# Side-chain replacements in a nanobody against a DUF2147 domain-containing protein

The surface covered by the binder consists of strands bearing basic and aromatic side chains, together with an adjoining hydrophobic loop. It belongs to a DUF2147 domain-containing protein from Alphaproteobacteria, and the binder is a nanobody (VHH). All structures and effects on binding described here come from computational prediction, not laboratory testing.

Target sequence: MGTWLTDGGKSHVKIEPCGDKLCGAIVWLQEPNNEDGSAKLDVNNGDESLRGRPILGLGLLTNFAAKSASKWEGGRIYNPEDGKTYRSKLELVDPDTLKVSGCFLFFCKDQTWTRVQ

Starting nanobody sequence: QVQLQESGGGLVQAGGSLKLSCTASGLTSGLDFMGWFRQIARKKREFVASIFSVFRTINYLDSVKGRFIISRDDAKNTLYLQMNSLKPEDTAVYYCAAGKFDVDATSIEDIKYWGQGTQVTVSS

Co-folded model of the target and the binder:
Amino acid sequence: MGTWLTDGGKSHVKIEPCGDKLCGAIVWLQEPNNEDGSAKLDVNNGDESLRGRPILGLGLLTNFAAKSASKWEGGRIYNPEDGKTYRSKLELVDPDTLKVSGCFLFFCKDQTWTRVQ
Amino acid sequence: QVQLQESGGGLVQAGGSLKLSCTASGLTSGLDFMGWFRQIARKKREFVASIFSVFRTINYLDSVKGRFIISRDDAKNTLYLQMNSLKPEDTAVYYCAAGKFDVDATSIEDIKYWGQGTQVTVSS
Repeated sequence: MGTWLTDGGKSHVKIEPCGDKLCGAIVWLQEPNNEDGSAKLDVNNGDESLRGRPILGLGLLTNFAAKSASKWEGGRIYNPEDGKTYRSKLELVDPDTLKVSGCFLFFCKDQTWTRVQ
Repeated sequence: QVQLQESGGGLVQAGGSLKLSCTASGLTSGLDFMGWFRQIARKKREFVASIFSVFRTINYLDSVKGRFIISRDDAKNTLYLQMNSLKPEDTAVYYCAAGKFDVDATSIEDIKYWGQGTQVTVSS
């Protein structure tokens, strides 16, 4: 599947098989540390017991089922900036361009991720 | 645990303007969206405009874009809909709606809080 630069350029997400689905985790951050030098943590998570976990290595994408050779559906994407998990789909627009959606209610917002390597 | 009250409806001639208000009361902390829906006679309730805190975005029904402006005053827990250039086709009961984030909510039927509605009538 590959490693992808997120919209805004702040992280790389590695997407790989997890069973018969796709999952993805952060493998690189542009700014891995806070101003005081401490590692960035998942501080906005709604579950207080998870707020101490690092952003680097964090699982963001889960449960993406193949719909076709270029589309995955039924997935979820976690956004550590607001601590919320959204319904999500993936589409390979071309070999180096991935469309990633986040949906709430009946509205969706798309992001474009680009292949790193 | 949230109550929504609409006001500002009425009769207006085509081309005119109205401003709707919706005041939220009760346990309003954590509301992630507020929006306006309308029910035109003999039709299903349809989306008009929304403010989503989770996406920090405003959305409009295509037919009202450029004519309607949604806004929110967080200090007053009040949602507004400024309706300009009104047409007879805008005649409907206008409803305020609100809810908290729920990853499994996908449709209008999943929205938890609704007002009682305010009538807007646009004469030709």

Numbering runs sequentially along each chain and follows no antibody scheme. Initially, the nanobody's three binding loops (CDR1, CDR2 and CDR3) and part of its framework meet target R76, K84 to R87, and C103 to F107. Every replacement is in the binder. Each mutant is built on and compared with the current lead, the best design up to that point.

## 1. F to Y at position 52 and A to P at position 105

Here F to Y at position 52 (CDR2) and A to P at position 105 (CDR3) are examined together. Predicted binding is greatly diminished, and both are discarded. In the lead, binder F52 rests against target F104 and F107, while the backbone of binder A105 hydrogen-bonds to target R87 and L105. The mutant cannot be placed reliably. Proline lacks an amide hydrogen and tyrosine adds a hydroxyl near hydrophobic rings, so either could be responsible.

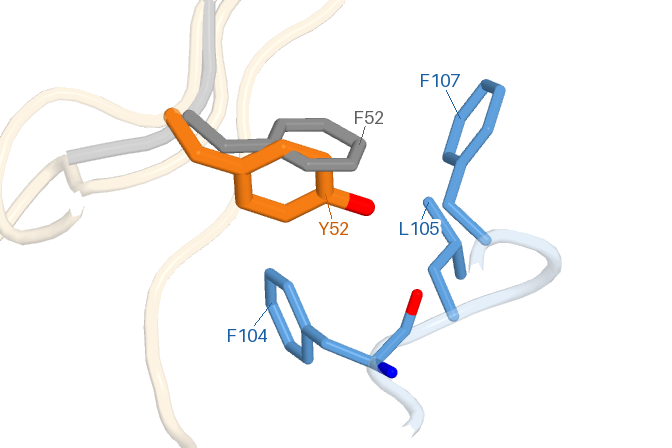
F to Y at position 52, laid onto the earlier pose near target F104, L105 and F107, with the old side chain gray, the new one orange and target residues blue. These views use one predicted model apiece and draw its polar contacts as dashes; the discussion ignores those that don't recur across predictions.

## 2. D to E at position 104

The predicted effect of D to E at position 104 (CDR3) is that binding gets neither stronger nor weaker. Both acids form a salt bridge with target R76, whose flexible side chain presumably accommodates the extra length. The lead keeps aspartate.

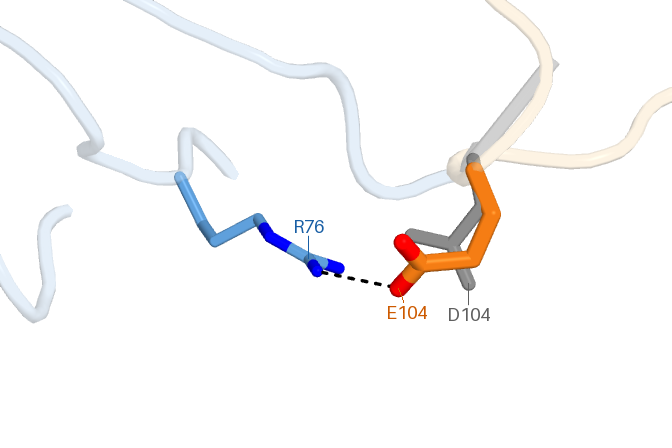
D to E at position 104, with target R76.

## 3. F to Q at position 33

Introducing F to Q at position 33 (CDR1) is expected to make binding much weaker. The original ring lies against target F104 and L105, whereas the mutant yields no trustworthy complex. A polar amide is probably a poor partner for these nonpolar side chains, and it is rejected.

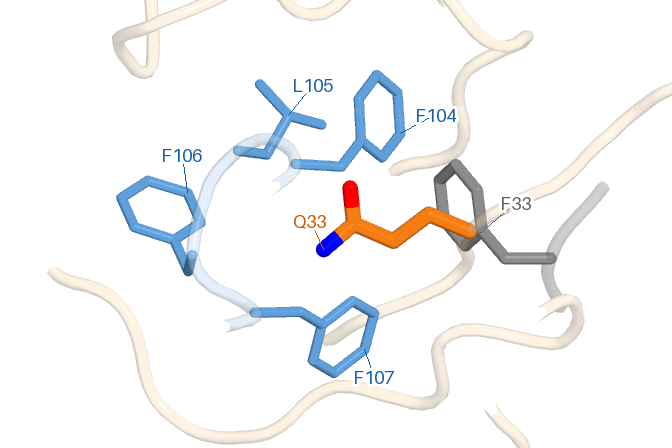
F to Q at position 33, with target F104, L105, F106 and F107.

## 4. A to I at position 105

A to I at position 105 (CDR3) is annotated as affinity-reducing in the prediction. Alanine's backbone hydrogen bonds to target R87 and L105 give way to only marginal contact. New packing of binder V103 on target R87, and binder I108 on target F106, does not compensate. The branched side chain may prevent close approach of the backbone, and alanine stays.

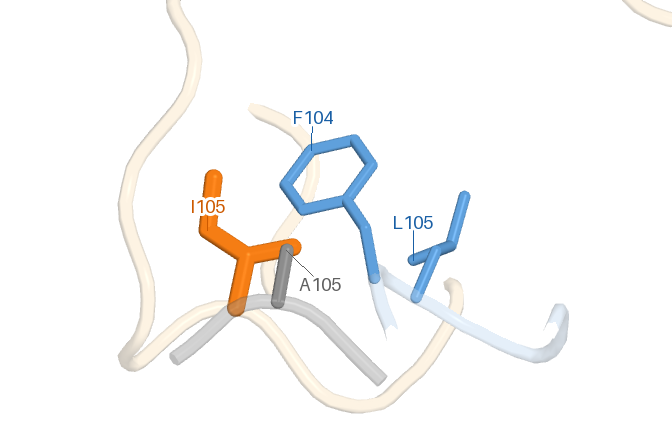
A to I at position 105, with target F104 and L105.

## 5. F to V at position 33

Swapped into the current lead, F to V at position 33 is predicted to impair binding. Valine still touches target F104 but loses target L105, although binder F55 gains contact with target K109. Valine appears too short for this hydrophobic site and is not retained.

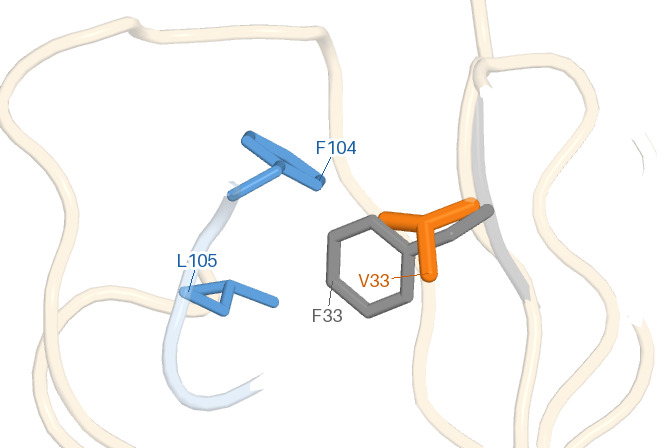
F to V at position 33, with target F104 and L105.

## 6. F to D at position 101

With the current lead as the baseline, F to D at position 101 (CDR3) sharply lowers predicted affinity. The phenylalanine covers target K84, T85, Y86 and F104, and no dependable pose emerges without it. A small acid apparently cannot substitute for this broad packing, even with a target lysine nearby. Phenylalanine stays.

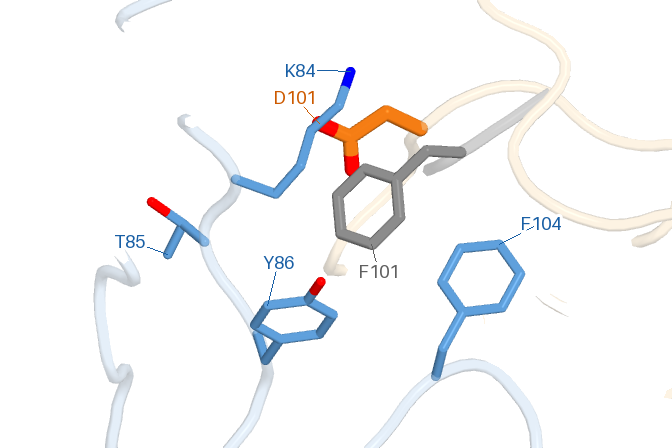
F to D at position 101, with target K84, T85, Y86 and F104.

## 7. F to L at position 33

Here F to L at position 33 is examined. Predicted binding is essentially unaffected, and the lead is unchanged. Leucine only grazes target F104 and L105, where the ring sat snugly, and binder F55 again reaches target K109. The contacts do not explain why leucine fares better than valine, though its greater nonpolar bulk may help.

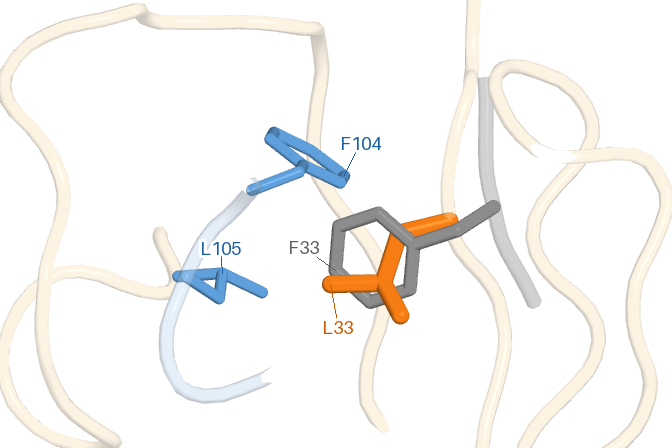
F to L at position 33, with target F104 and L105.

## 8. V to S at position 103

V to S at position 103 (CDR3) is predicted to leave binding about as strong as before. Valine leans on target R76 and Y86 and makes a backbone hydrogen bond to target R87. Serine exchanges these for a hydrogen bond to target R76, apparently an even trade, and is not adopted.

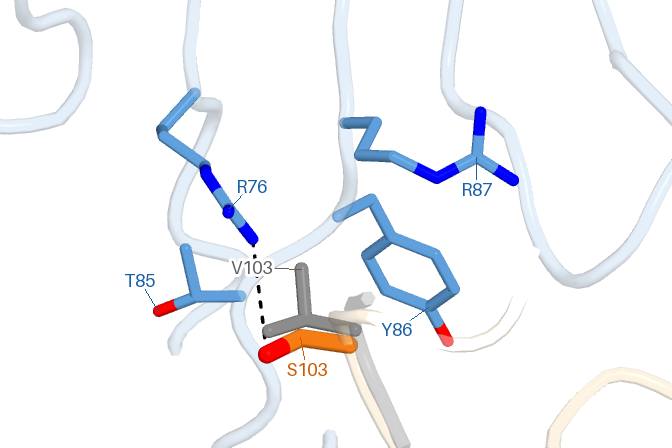
V to S at position 103, with target R76, T85, Y86 and R87.

## 9. T to R at position 106 and I to L at position 108

Adding T to R at position 106 and I to L at position 108, both in CDR3, is expected to make little difference to binding. Arginine keeps threonine's contact with target R87 but brings like charges together. Leucine settles against target F106, which isoleucine only brushes. A cost and a gain may cancel, but neither replacement is tested alone, and neither is kept.

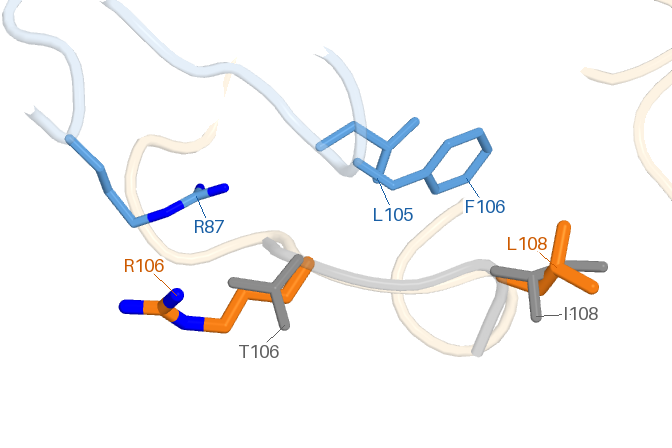
T to R at position 106 and I to L at position 108, with target R87, L105 and F106.

## 10. I to E at position 108

The predicted annotation for I to E at position 108 is affinity-neutral. Both side chains make only slight contact with target F106, suggesting a peripheral position that tolerates charge. Isoleucine remains.

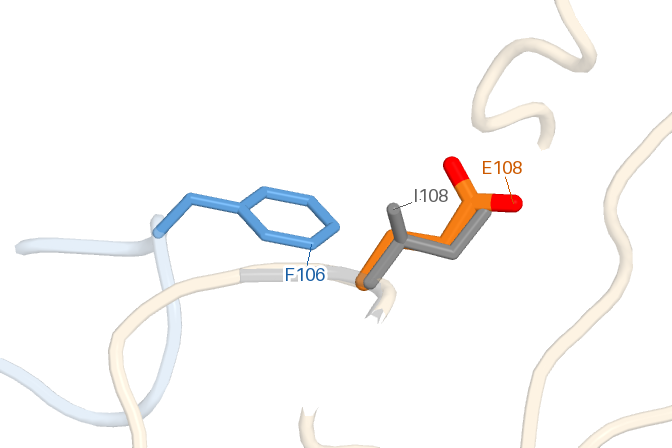
I to E at position 108, with target F106.

## 11. V to T at position 103

Placed in the current lead, V to T at position 103 is predicted to boost binding. Threonine gives up valine's packing on target R76 and Y86, but contacts target T85 and hydrogen-bonds to its backbone. Unlike serine, it preserves the backbone hydrogen bond to target R87. A hydroxyl on a valine-like shape seems to suit this strand, and the mutant becomes the current lead.

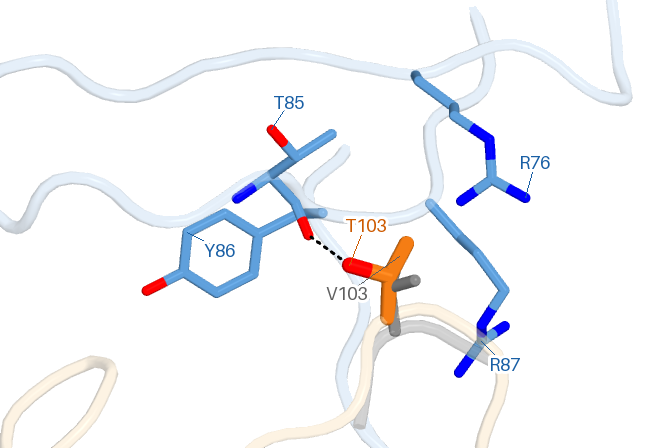
V to T at position 103, with target R76, T85, Y86 and R87.

## 12. F to T at position 33

Relative to the current lead, F to T at position 33 greatly lowers predicted affinity. Like valine here, threonine retains target F104 and loses target L105. Its hydroxyl may add a penalty for burying a polar group to the loss of bulk. It is discarded.

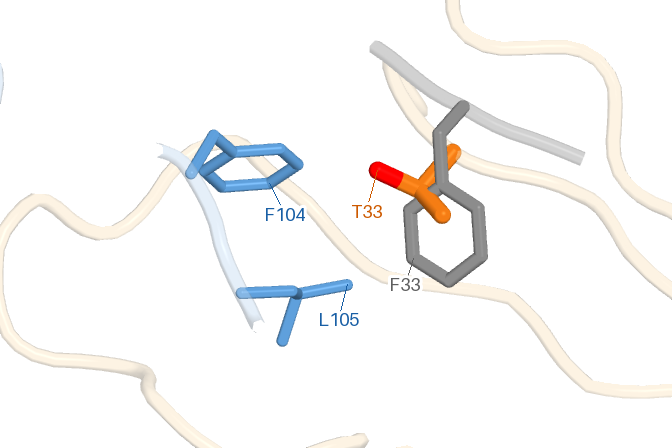
F to T at position 33, with target F104 and L105.

## 13. I to R at position 111

Here I to R at position 111 (CDR3) is examined. Modelled binding is severely diminished, so isoleucine is retained. It sits against target L105, whereas the arginine mutant has no credible bound arrangement. A long, charged side chain probably fits poorly beside the hydrophobic loop.

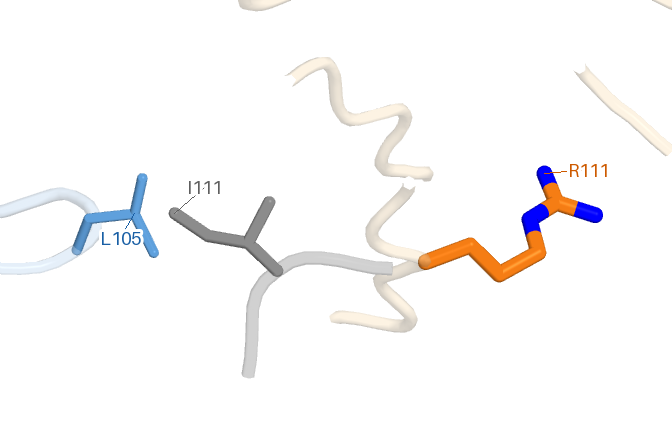
I to R at position 111, laid onto the earlier pose beside target L105.

## 14. F to T at position 55

The effect of F to T at position 55 (CDR2) is that predicted binding gets weaker. The ring spans target Y86, C103 and F104, while threonine merely skims target D82. Binder V54 also loses contact with target K84, although binder T103 gains target R76 and Y86. Threonine seems too small to cover this surface and is dropped.

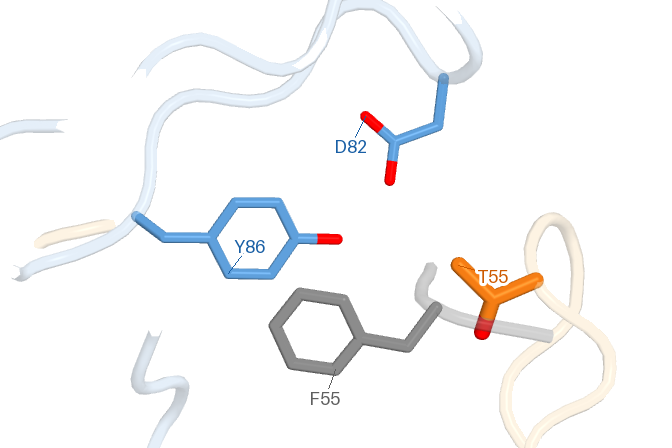
F to T at position 55, with the old binder laid onto the new pose near target D82 and Y86.

## 15. G to M at position 99

Adding G to M at position 99 (CDR3) is expected to make binding tighter. Glycine has no persistent target contact, whereas methionine reaches target F104 and L105, plausibly filling an empty hydrophobic space. Elsewhere, binder F33 gains target F107, binder F52 trades target F107 for Y86, and binder V54 meets target D82. This mutant becomes the current lead.

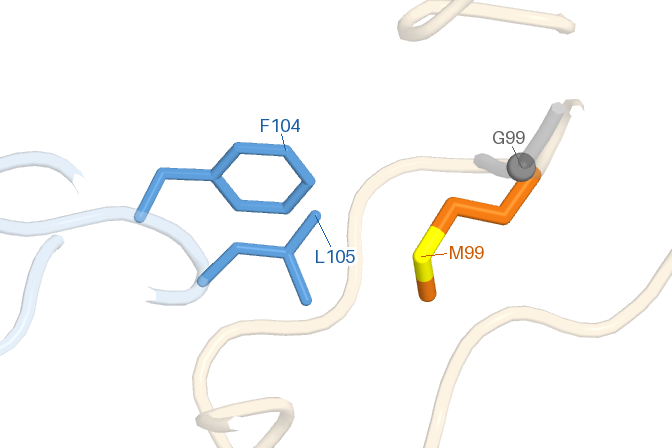
G to M at position 99, with target F104 and L105.

## 16. F to I at position 52 and T to K at position 106

F to I at position 52 with T to K at position 106 is annotated as affinity-enhancing in the prediction. Isoleucine contacts target F107 in place of the ring's partners, target Y86 and F104. Lysine, like threonine, lies along target R87. Binder F55 gains target G102 and C103, and binder V54 trades target D82 for Y86, while binder D32 loses its salt bridge to target K84. The smaller residue at position 52 may let CDR2 settle better, but neither replacement can be credited alone. Both enter the current lead.

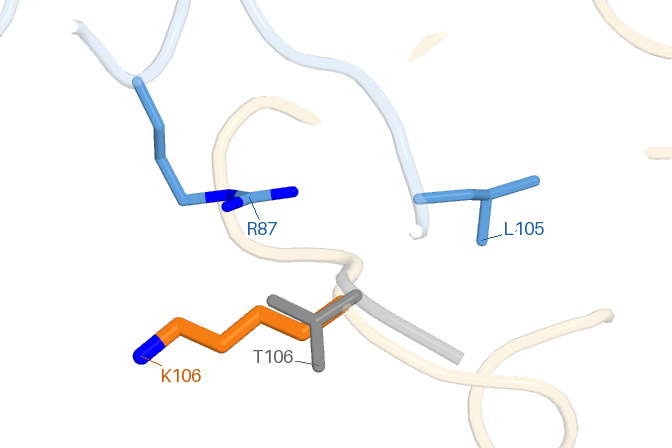
T to K at position 106, with target R87 and L105.

## 17. S to F at position 29

Swapped into the current lead, S to F at position 29 (CDR1) does not appreciably alter predicted binding. Neither residue makes lasting contact with the target, so the added ring appears to have nothing to grip. Serine stays.

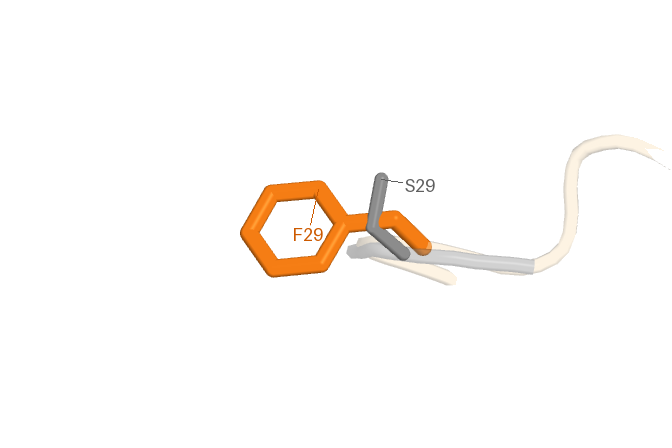
S to F at position 29, with no target residue close enough to be drawn.

## 18. F to T at position 33 in the current lead

With the current lead as the baseline, F to T at position 33 lowers predicted affinity. The ring now touches target F104, L105 and F107, of which threonine keeps only F104. The penalty is milder than in mutant 12, perhaps because the intervening replacements support the interface. Phenylalanine is retained.

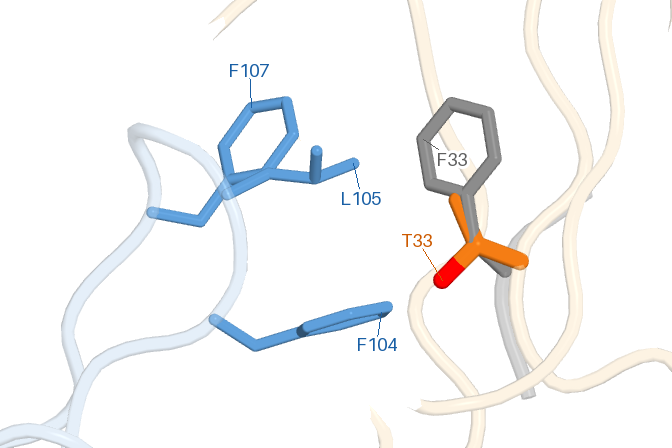
F to T at position 33, with target F104, L105 and F107.

## The resulting design and the target's preferences

The best design overall is mutant 16, which carries F to I at position 52, G to M at position 99, V to T at position 103 and T to K at position 106. Its interface is modelled with confidence, and its predicted binding is far better than that of the starting nanobody.

Final nanobody sequence: QVQLQESGGGLVQAGGSLKLSCTASGLTSGLDFMGWFRQIARKKREFVASIISVFRTINYLDSVKGRFIISRDDAKNTLYLQMNSLKPEDTAVYYCAAMKFDTDAKSIEDIKYWGQGTQVTVSS

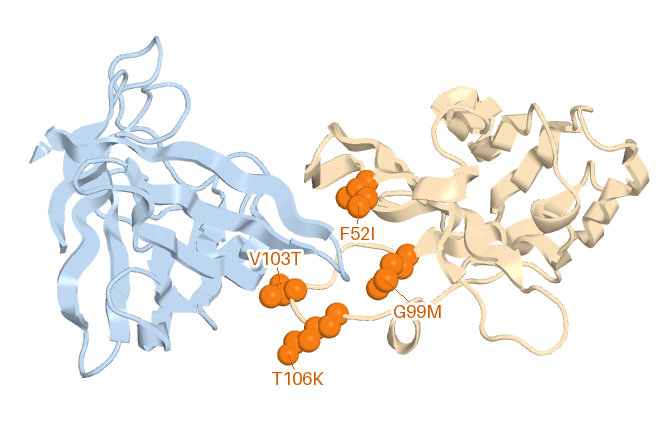
The whole final complex, with the target pale blue, the binder pale orange and side chains that differ from the start as orange spheres.

The predictions favor extensive nonpolar coverage of target Y86 and F104 to F107. Binder position 33 needs a large hydrophobic residue, phenylalanine or leucine among those tried. Phenylalanine suits binder positions 55 and 101, methionine suits 99, and isoleucine suits 111. Framework F37 and F47 of the binder also contact target F106, though they are untested.

Along the target's strands, the predictions favor threonine at binder position 103 to hydrogen-bond with target T85, and alanine at binder position 105, where the backbone bonds to target R87 and L105. Either acid at binder position 104 pairs with target R76. Binder I52 and K106 are supported only as a pair, while binder positions 29 and 108 tolerate the replacements tried.

The predictions argue against small or polar residues at binder positions 33 and 55, charge at 101 and 111, and branched bulk at 105. Proline at binder position 105 combined with tyrosine at 52 is also best avoided.